# A helical minibinder against H-NS

The starting design was a 94-residue minibinder that laid two helices, joined by a loop, along a helix of its target, the histone-like nucleoid-structuring protein H-NS from Chlorobiaceae.

Target sequence: MSTLTEIQAQIADLQKQAQEIINIERKAILEDIKAKMAAYNITMEELERKGKAVKSAPRSPSPIKYKKSETEYWVGRGPKPQWVKGIESNGENIEIYRVQE

Starting design: HKSPEEVANILKFIIASAKEGIRLYKELAGMKSRRFLRRLQQRYRTLKNAYEKRKRIYERKYRGDKHLQRLFREAERQLRRLKRAVERYKRKLQ

Predicted starting complex, target first:
């Protein structure tokens, strides 16, 4: 029969793992939001709904130029995503992820 | 064999941990993660197993302890709630 201490240790490990998964998934979602805001020229002011603020006309999204996965992509300009920065720091060539026509 | 106090402490931990699992599910129900599902399932199995082992031995042994009997009922209730949360999250991923 497992002791209370053993059960506590098992649950603590599961809690740590769950929190780690949550943190990773939240970071990925934030990067995706940033990418879409950049592609559509969406500003923080527009998200805050400033009432009578003048907005730019909607633009078509820029085509994705580089893609590693469903959540790791970049239009090739504007702020670099963390996955792109990671590739550059490893000395890898991002051109291998270029989307083909 | 464990004293009523020791069994109560285990049941209180099971209750709190099941509630925490339910809280995590509610906070993050919009997230689609099979890894999170697996951790939630593992939490349920760990707590359910610990509960059943104590129930089989101590529920009848301490039948006259009204406080402990309430803890057994509450632990079972929270485990059912956690199981439902796991099943709901699993369906969202399918």
């Amino acid at each position: 029969m497992s002791t209370l201490t053993e059960i506590q240790a098992q649950i603590a490990d599961l809690q740590k793992q769950a929190q780690e998964i949550i943190n990773i998934e939240r970071k990925a979602i934030l990067e995706d939001i940033k990418a879409k805001m950049a592609a559509y020229n969406i500003t923080m002011e527009e998200l805050e709904r400033k009432g009578k603020a003048v907005k730019s006309a909607p633009r078509s999204p820029s085509p994705i130029k580089y893609k590693k996965s469903e959540t790791e992509y970049w239009v090739g300009r504007g702020p670099k995503p963390q996955w792109v920065k990671g590739i550059e720091s490893n000395g890898e060539n991002i051109e291998i992820y270029r989307v083909q026509e | 064999h464990k004293s009523p106090e020791e069994v109560a402490n285990i049941l209180k931990f099971i209750i709190a941990s099941a509630k925490e699992g339910i809280r995590l599910y509610k906070e993050l129900a919009g997230m689609k993660s099979r890894r999170f599902l697996r951790r939630l399932q593992q939490r349920y199995r760990t707590l359910k197993n610990a509960y059943e082992k104590r129930k089989r031995i101590y529920e009848r042994k301490y039948r006259g302890d009204k406080h402990l009997q309430r803890l057994f009922r509450e632990a079972e209730r929270q485990l059912r709630r956690l199981k439902r949360a796991v099943e709901r999250y699993k369906r969202k991923l399918q």

Binder helix 1 ran in the same direction as the target helix, with I10 against target L4, F13 among L4, I7, Q8 and I11, and L28 against I22. Binder M31, in the loop, met target E25. Helix 2 then ran back past target I21, L14, I11 and I7 to M1. Midway along, binder E20 and R43 both hydrogen-bonded to target Q15.

Each mutant was made from the running best and compared with it. All structures and binding effects here came from computation, not measurement.

## The middle of helix 2

As a result of R39V, predicted affinity rose sharply. The arginine had lain against target Q17 and hydrogen-bonded to it. Valine gave up that bond but still touched Q17 and also reached L14. Nearby, binder R35 gained a salt bridge to target E20, while binder F36 left target A18. A compact side chain seemed to fit beside L14 better than a long, charged one, and R39V became the running best.

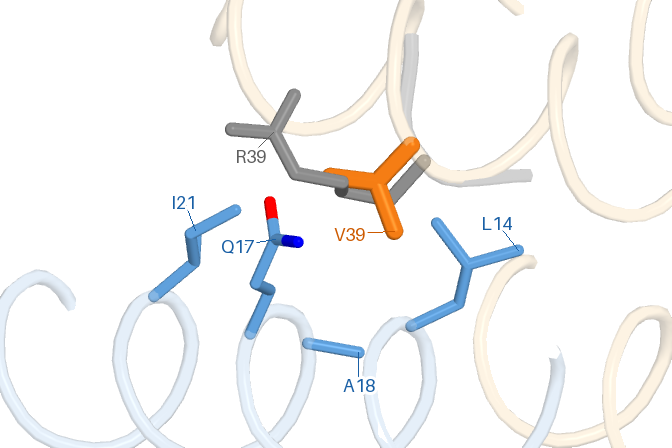
R39V beside target L14, Q17, A18 and I21, with the old side chain gray, the new one orange and target residues blue. Dashes in these pictures mark polar contacts in a single prediction; some don't hold up in repeat predictions, and the text doesn't count them.

The V39Y mutant probably bound the target far worse. Tyrosine kept the contact with target L14, traded Q17 for A18 and hydrogen-bonded to Q15, while binder S33 gained a hydrogen bond to target E25. Against that, binder E20 lost its packing with target Q15, and binder R35 lost its salt bridge. The ring may have been too bulky to let the helices settle together. V39 stayed.

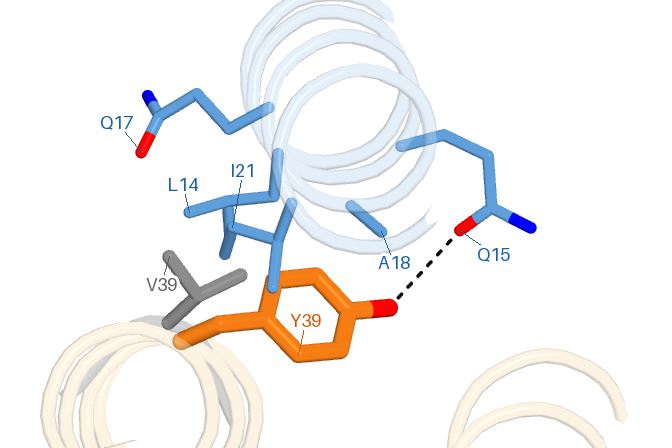
V39Y with target L14, Q15, Q17, A18 and I21.

According to the model, R43K+A50L likely weakened binding a great deal. Lysine preserved the arginine's contact with target I11 and its hydrogen bond to Q15, and leucine reached target L4 as well as I7. Some contacts formed elsewhere, but binder F13 lost both L4 and I7, and binder E20 lost its hydrogen bond to Q15. The leucine may have crowded F13 aside, though neither mutation was tested alone. Both were dropped.

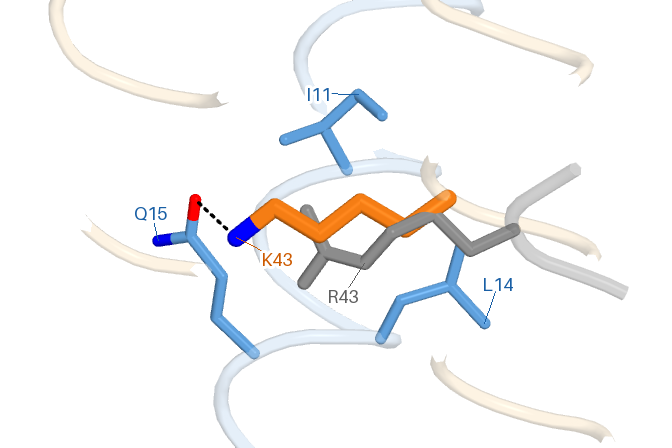
R43K with target I11, L14 and Q15.

## Either side of the loop

Against this target, L24H+R35W was predicted to be a worse binder than the running best. Histidine kept the leucine's contact with target A18 and added I22. Tryptophan lay against target E20 and I21 and hydrogen-bonded to Q17, but could not replace the arginine's salt bridge. The cost could have come from a polar histidine on a nonpolar patch or from the tryptophan's bulk, and the pair was not kept.

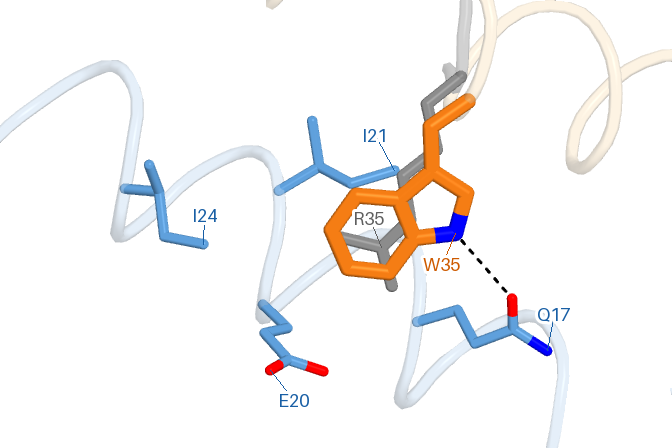
R35W with target Q17, E20, I21 and I24.

With R35S, predicted affinity held. Serine still touched target I21, but the salt bridge to target E20 was gone. That bridge apparently contributed little, as is common for ion pairs exposed to water, so its loss was an unlikely explanation for the previous mutant. The running best kept R35.

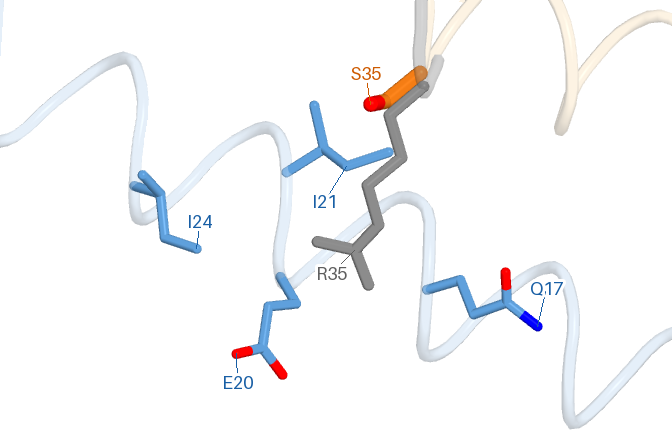
R35S with target Q17, E20, I21 and I24.

## Helix 2 and the loop leading into it

The L47F mutant probably bound far worse and was set aside. Leucine had rested against target I11, in the middle of the hydrophobic face. With phenylalanine, the binder could not be placed reliably on the target, so there were no new contacts to read. A rigid ring may simply not have fitted the space that leucine filled.

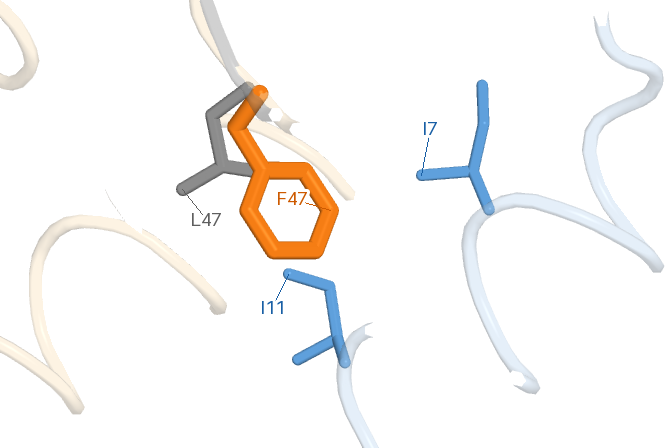
L47F laid onto the earlier design's pose, with target I7 and I11.

The model suggested that M31K+R43V had essentially no effect on binding. Lysine added a salt bridge to target E25, which methionine had only touched. Valine met target L14 in place of the arginine's contacts with I11 and Q15. Binder L24 and L28 made additional contacts, while binder E20 lost its hydrogen bond and R35 its salt bridge. Gains and losses may have cancelled, or all may have been small. Neither mutation was carried forward.

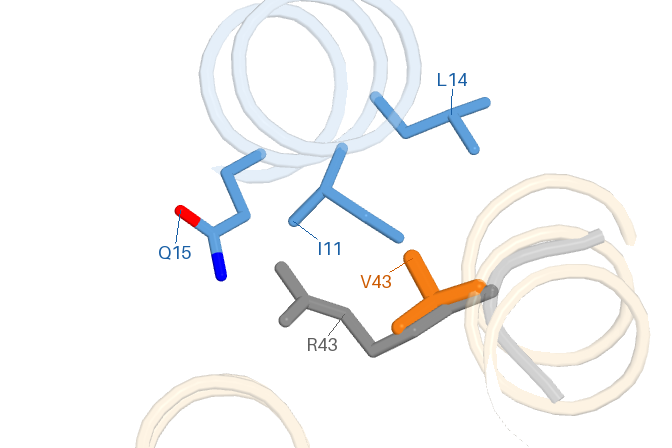
R43V with target I11, L14 and Q15.

R35G+F36Q was computed to be a far worse binder than the running best. Both original side chains had touched target I21, with R35 also bridging to target E20, and the mutant gave no trustworthy bound arrangement. Glycine could have loosened the start of helix 2, and glutamine could have removed hydrophobic cover from I21. The two effects could not be separated, and the pair was discarded.

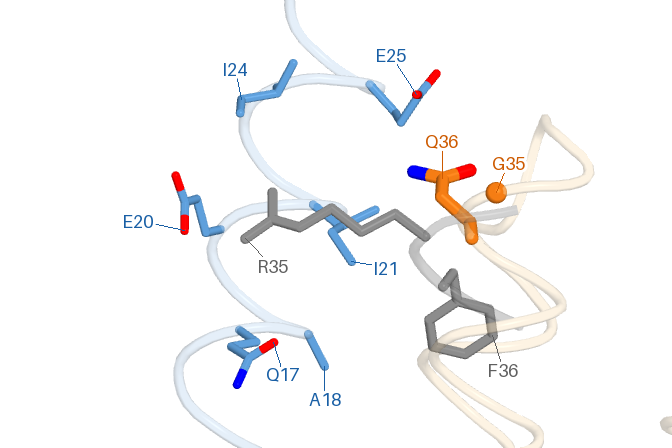
R35G+F36Q laid onto the earlier design's pose, with target Q17, A18, E20, I21, I24 and E25.

After M31H+R43H, modelled affinity stayed about level. H31 kept the contact with target E25 and added a hydrogen bond. H43 retained the arginine's contacts with target I11 and Q15 and also reached L14. Binder L24 and L28 again gained contacts, while binder E20, R35 and K53 lost some. Positions 31 and 43 looked tolerant, at least when changed together, and the running best stood.

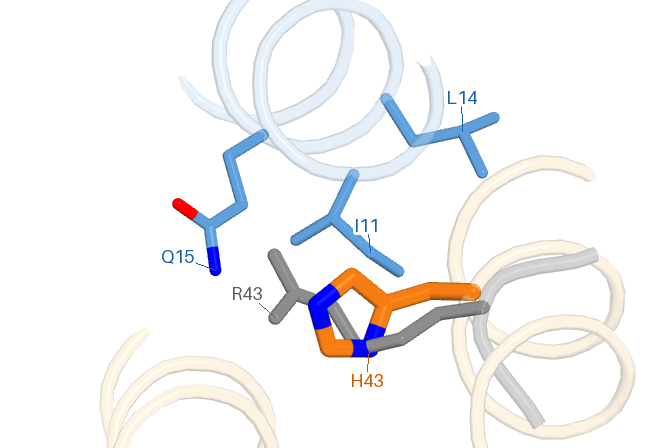
R43H with target I11, L14 and Q15.

## Polar side chains along both helices

The E27R mutant probably bound about equally well. Glutamate and arginine both leaned on target I22, presumably through the aliphatic part of the side chain, which would explain why reversing the charge mattered so little. E27 was retained.

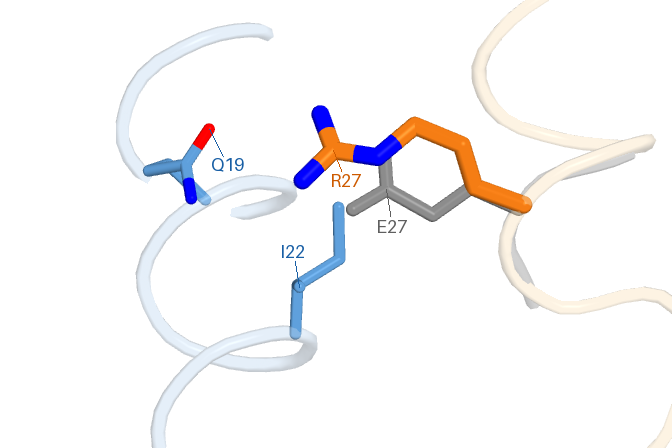
E27R with target Q19 and I22.

By the model's account, T46V likely left binding unchanged. Valine has nearly the shape of threonine, with a methyl in place of the hydroxyl, and it sat against the same target residues, Q10 and I11. Shape seemed to matter more than polarity here, and T46 remained.

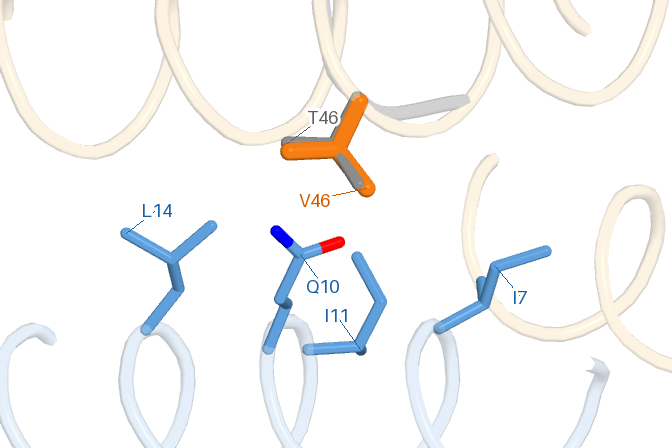
T46V with target I7, Q10, I11 and L14.

S17D+E27D was predicted to be about as good a binder as the running best. Serine had only grazed target I11, and aspartate made fuller contact, although a carboxylate is a poor partner for isoleucine. The shortened D27 no longer held on to target I22. Binder E20 also left target Q15, and binder R35 lost its salt bridge. These contacts appeared to carry little weight, but the pair offered no advantage and was dropped.

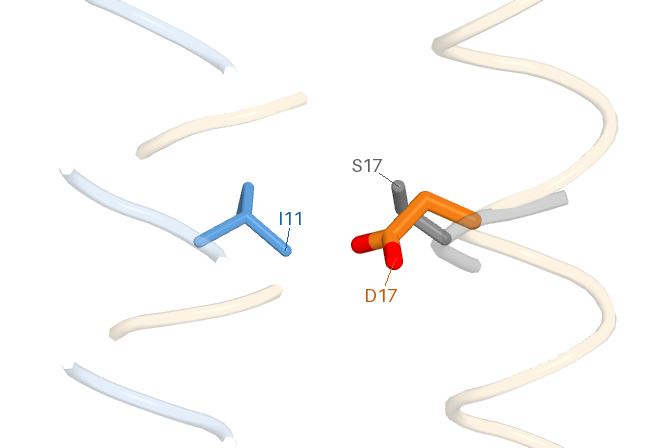
S17D with target I11.

Following E20D in the binder, expected affinity held steady. Aspartate, shorter by a methylene, lost both the hydrogen bond and the packing with target Q15 and found no lasting partner, while binder M31 picked up target I21. This single mutation was the clearest sign that the bond from binder E20 was dispensable. The running best did not change.

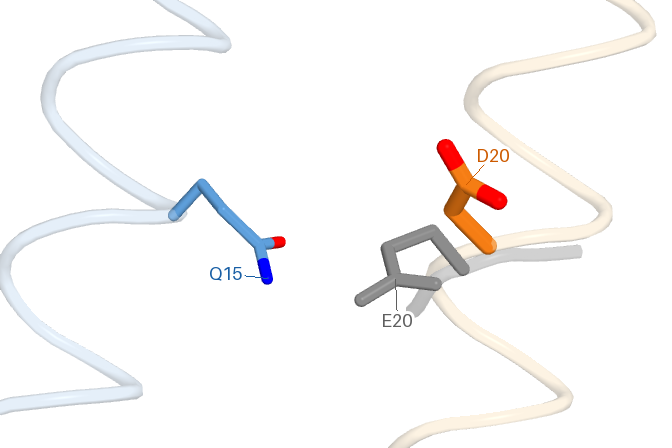
Binder E20D with target Q15.

The L24I+R43Y mutant probably bound about as well as the running best. Where leucine had rested on target A18, isoleucine only brushed Q15, A18 and I22. Tyrosine spread across target I11, L14 and Q15 and kept the arginine's hydrogen bond to Q15. Binder E20 lost Q15, and binder L28 gained target E25. Position 43 seemed to have room for a ring, unlike position 39, but neither mutation was adopted.

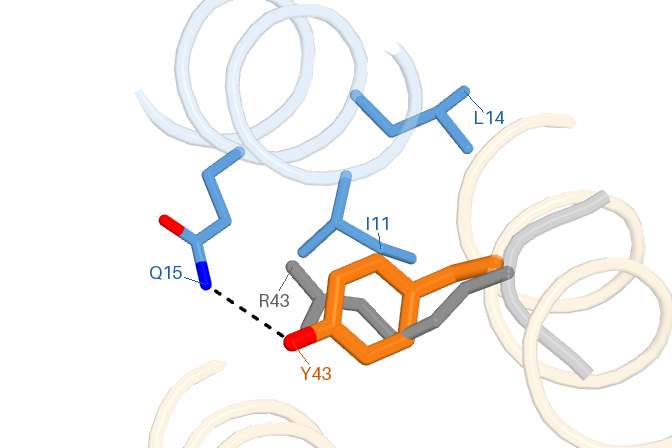
R43Y with target I11, L14 and Q15.

## The two ends of helix 1

From what the model showed, I10T+L28Y likely enhanced binding. Each position kept its partner, threonine against target L4 and tyrosine against I22. Around them, binder M31 and F36 closed in on target I22, and binder K2 reached target M1. Meanwhile F36 left target I21, V39 left target Q17, and the R35 salt bridge opened. Fuller burial of the hydrophobic I22 was a plausible source of the gain, but contacts changed at both ends, and neither mutation could be credited alone. The pair joined R39V in the new running best.

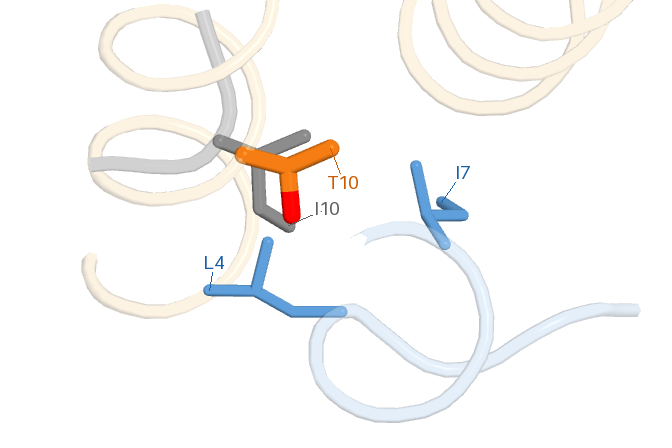
I10T with target L4 and I7.

## Opposite target L14 and A18

With V39N, predicted affinity was about unchanged. In this background valine touched target L14 and A18. Asparagine kept A18 and hydrogen-bonded to the backbone of L14, while at target M1, binder Y58 took over from K2 and I57. Since a small polar residue matched valine, whereas arginine and tyrosine had fared far worse, size seemed more important than hydrophobicity at position 39. V39 was kept.

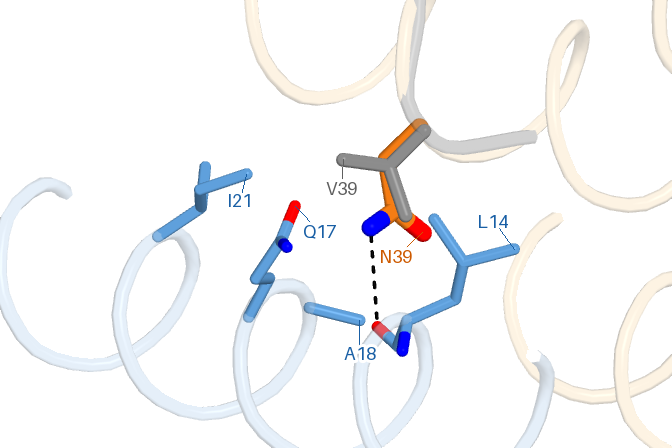
V39N with target L14, Q17, A18 and I21.

## The whole interface

The best design overall was I10T+L28Y+R39V, predicted to bind far better than the start, with a confidently modelled interface.

Final design: HKSPEEVANTLKFIIASAKEGIRLYKEYAGMKSRRFLRVLQQRYRTLKNAYEKRKRIYERKYRGDKHLQRLFREAERQLRRLKRAVERYKRKLQ

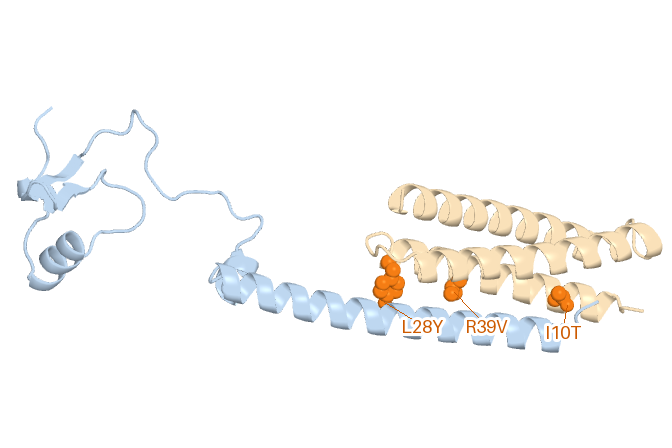
The final complex, with the target pale blue, the binder pale orange and the side chains changed by I10T+L28Y+R39V as orange spheres.

The predictions favored a binder that closely covered the target's hydrophobic stripe, from L4, I7 and I11 through L14 and A18 to I21 and I22. The clearest preference was for a compact side chain, valine or asparagine, at binder position 39. Toward the target's N-terminus, the favored binder kept aromatic F13, aliphatic L47 and small A50, although F13 was never varied and A50 changed only in a pair. At the other end, it gathered Y28, M31 and F36 around target I22, with Y28 supported only in combination with T10.

Polar contacts appeared more negotiable. Binder positions 20, 27, 35 and 46 each accepted a single mutation, and 31 and 43 accepted several in pairs. The predictions argued against long or bulky residues at 39 and phenylalanine at 47, and against the combinations R43K+A50L, L24H+R35W and R35G+F36Q. On the whole, they favored side chains sized to fit the stripe over additional hydrogen bonds or salt bridges.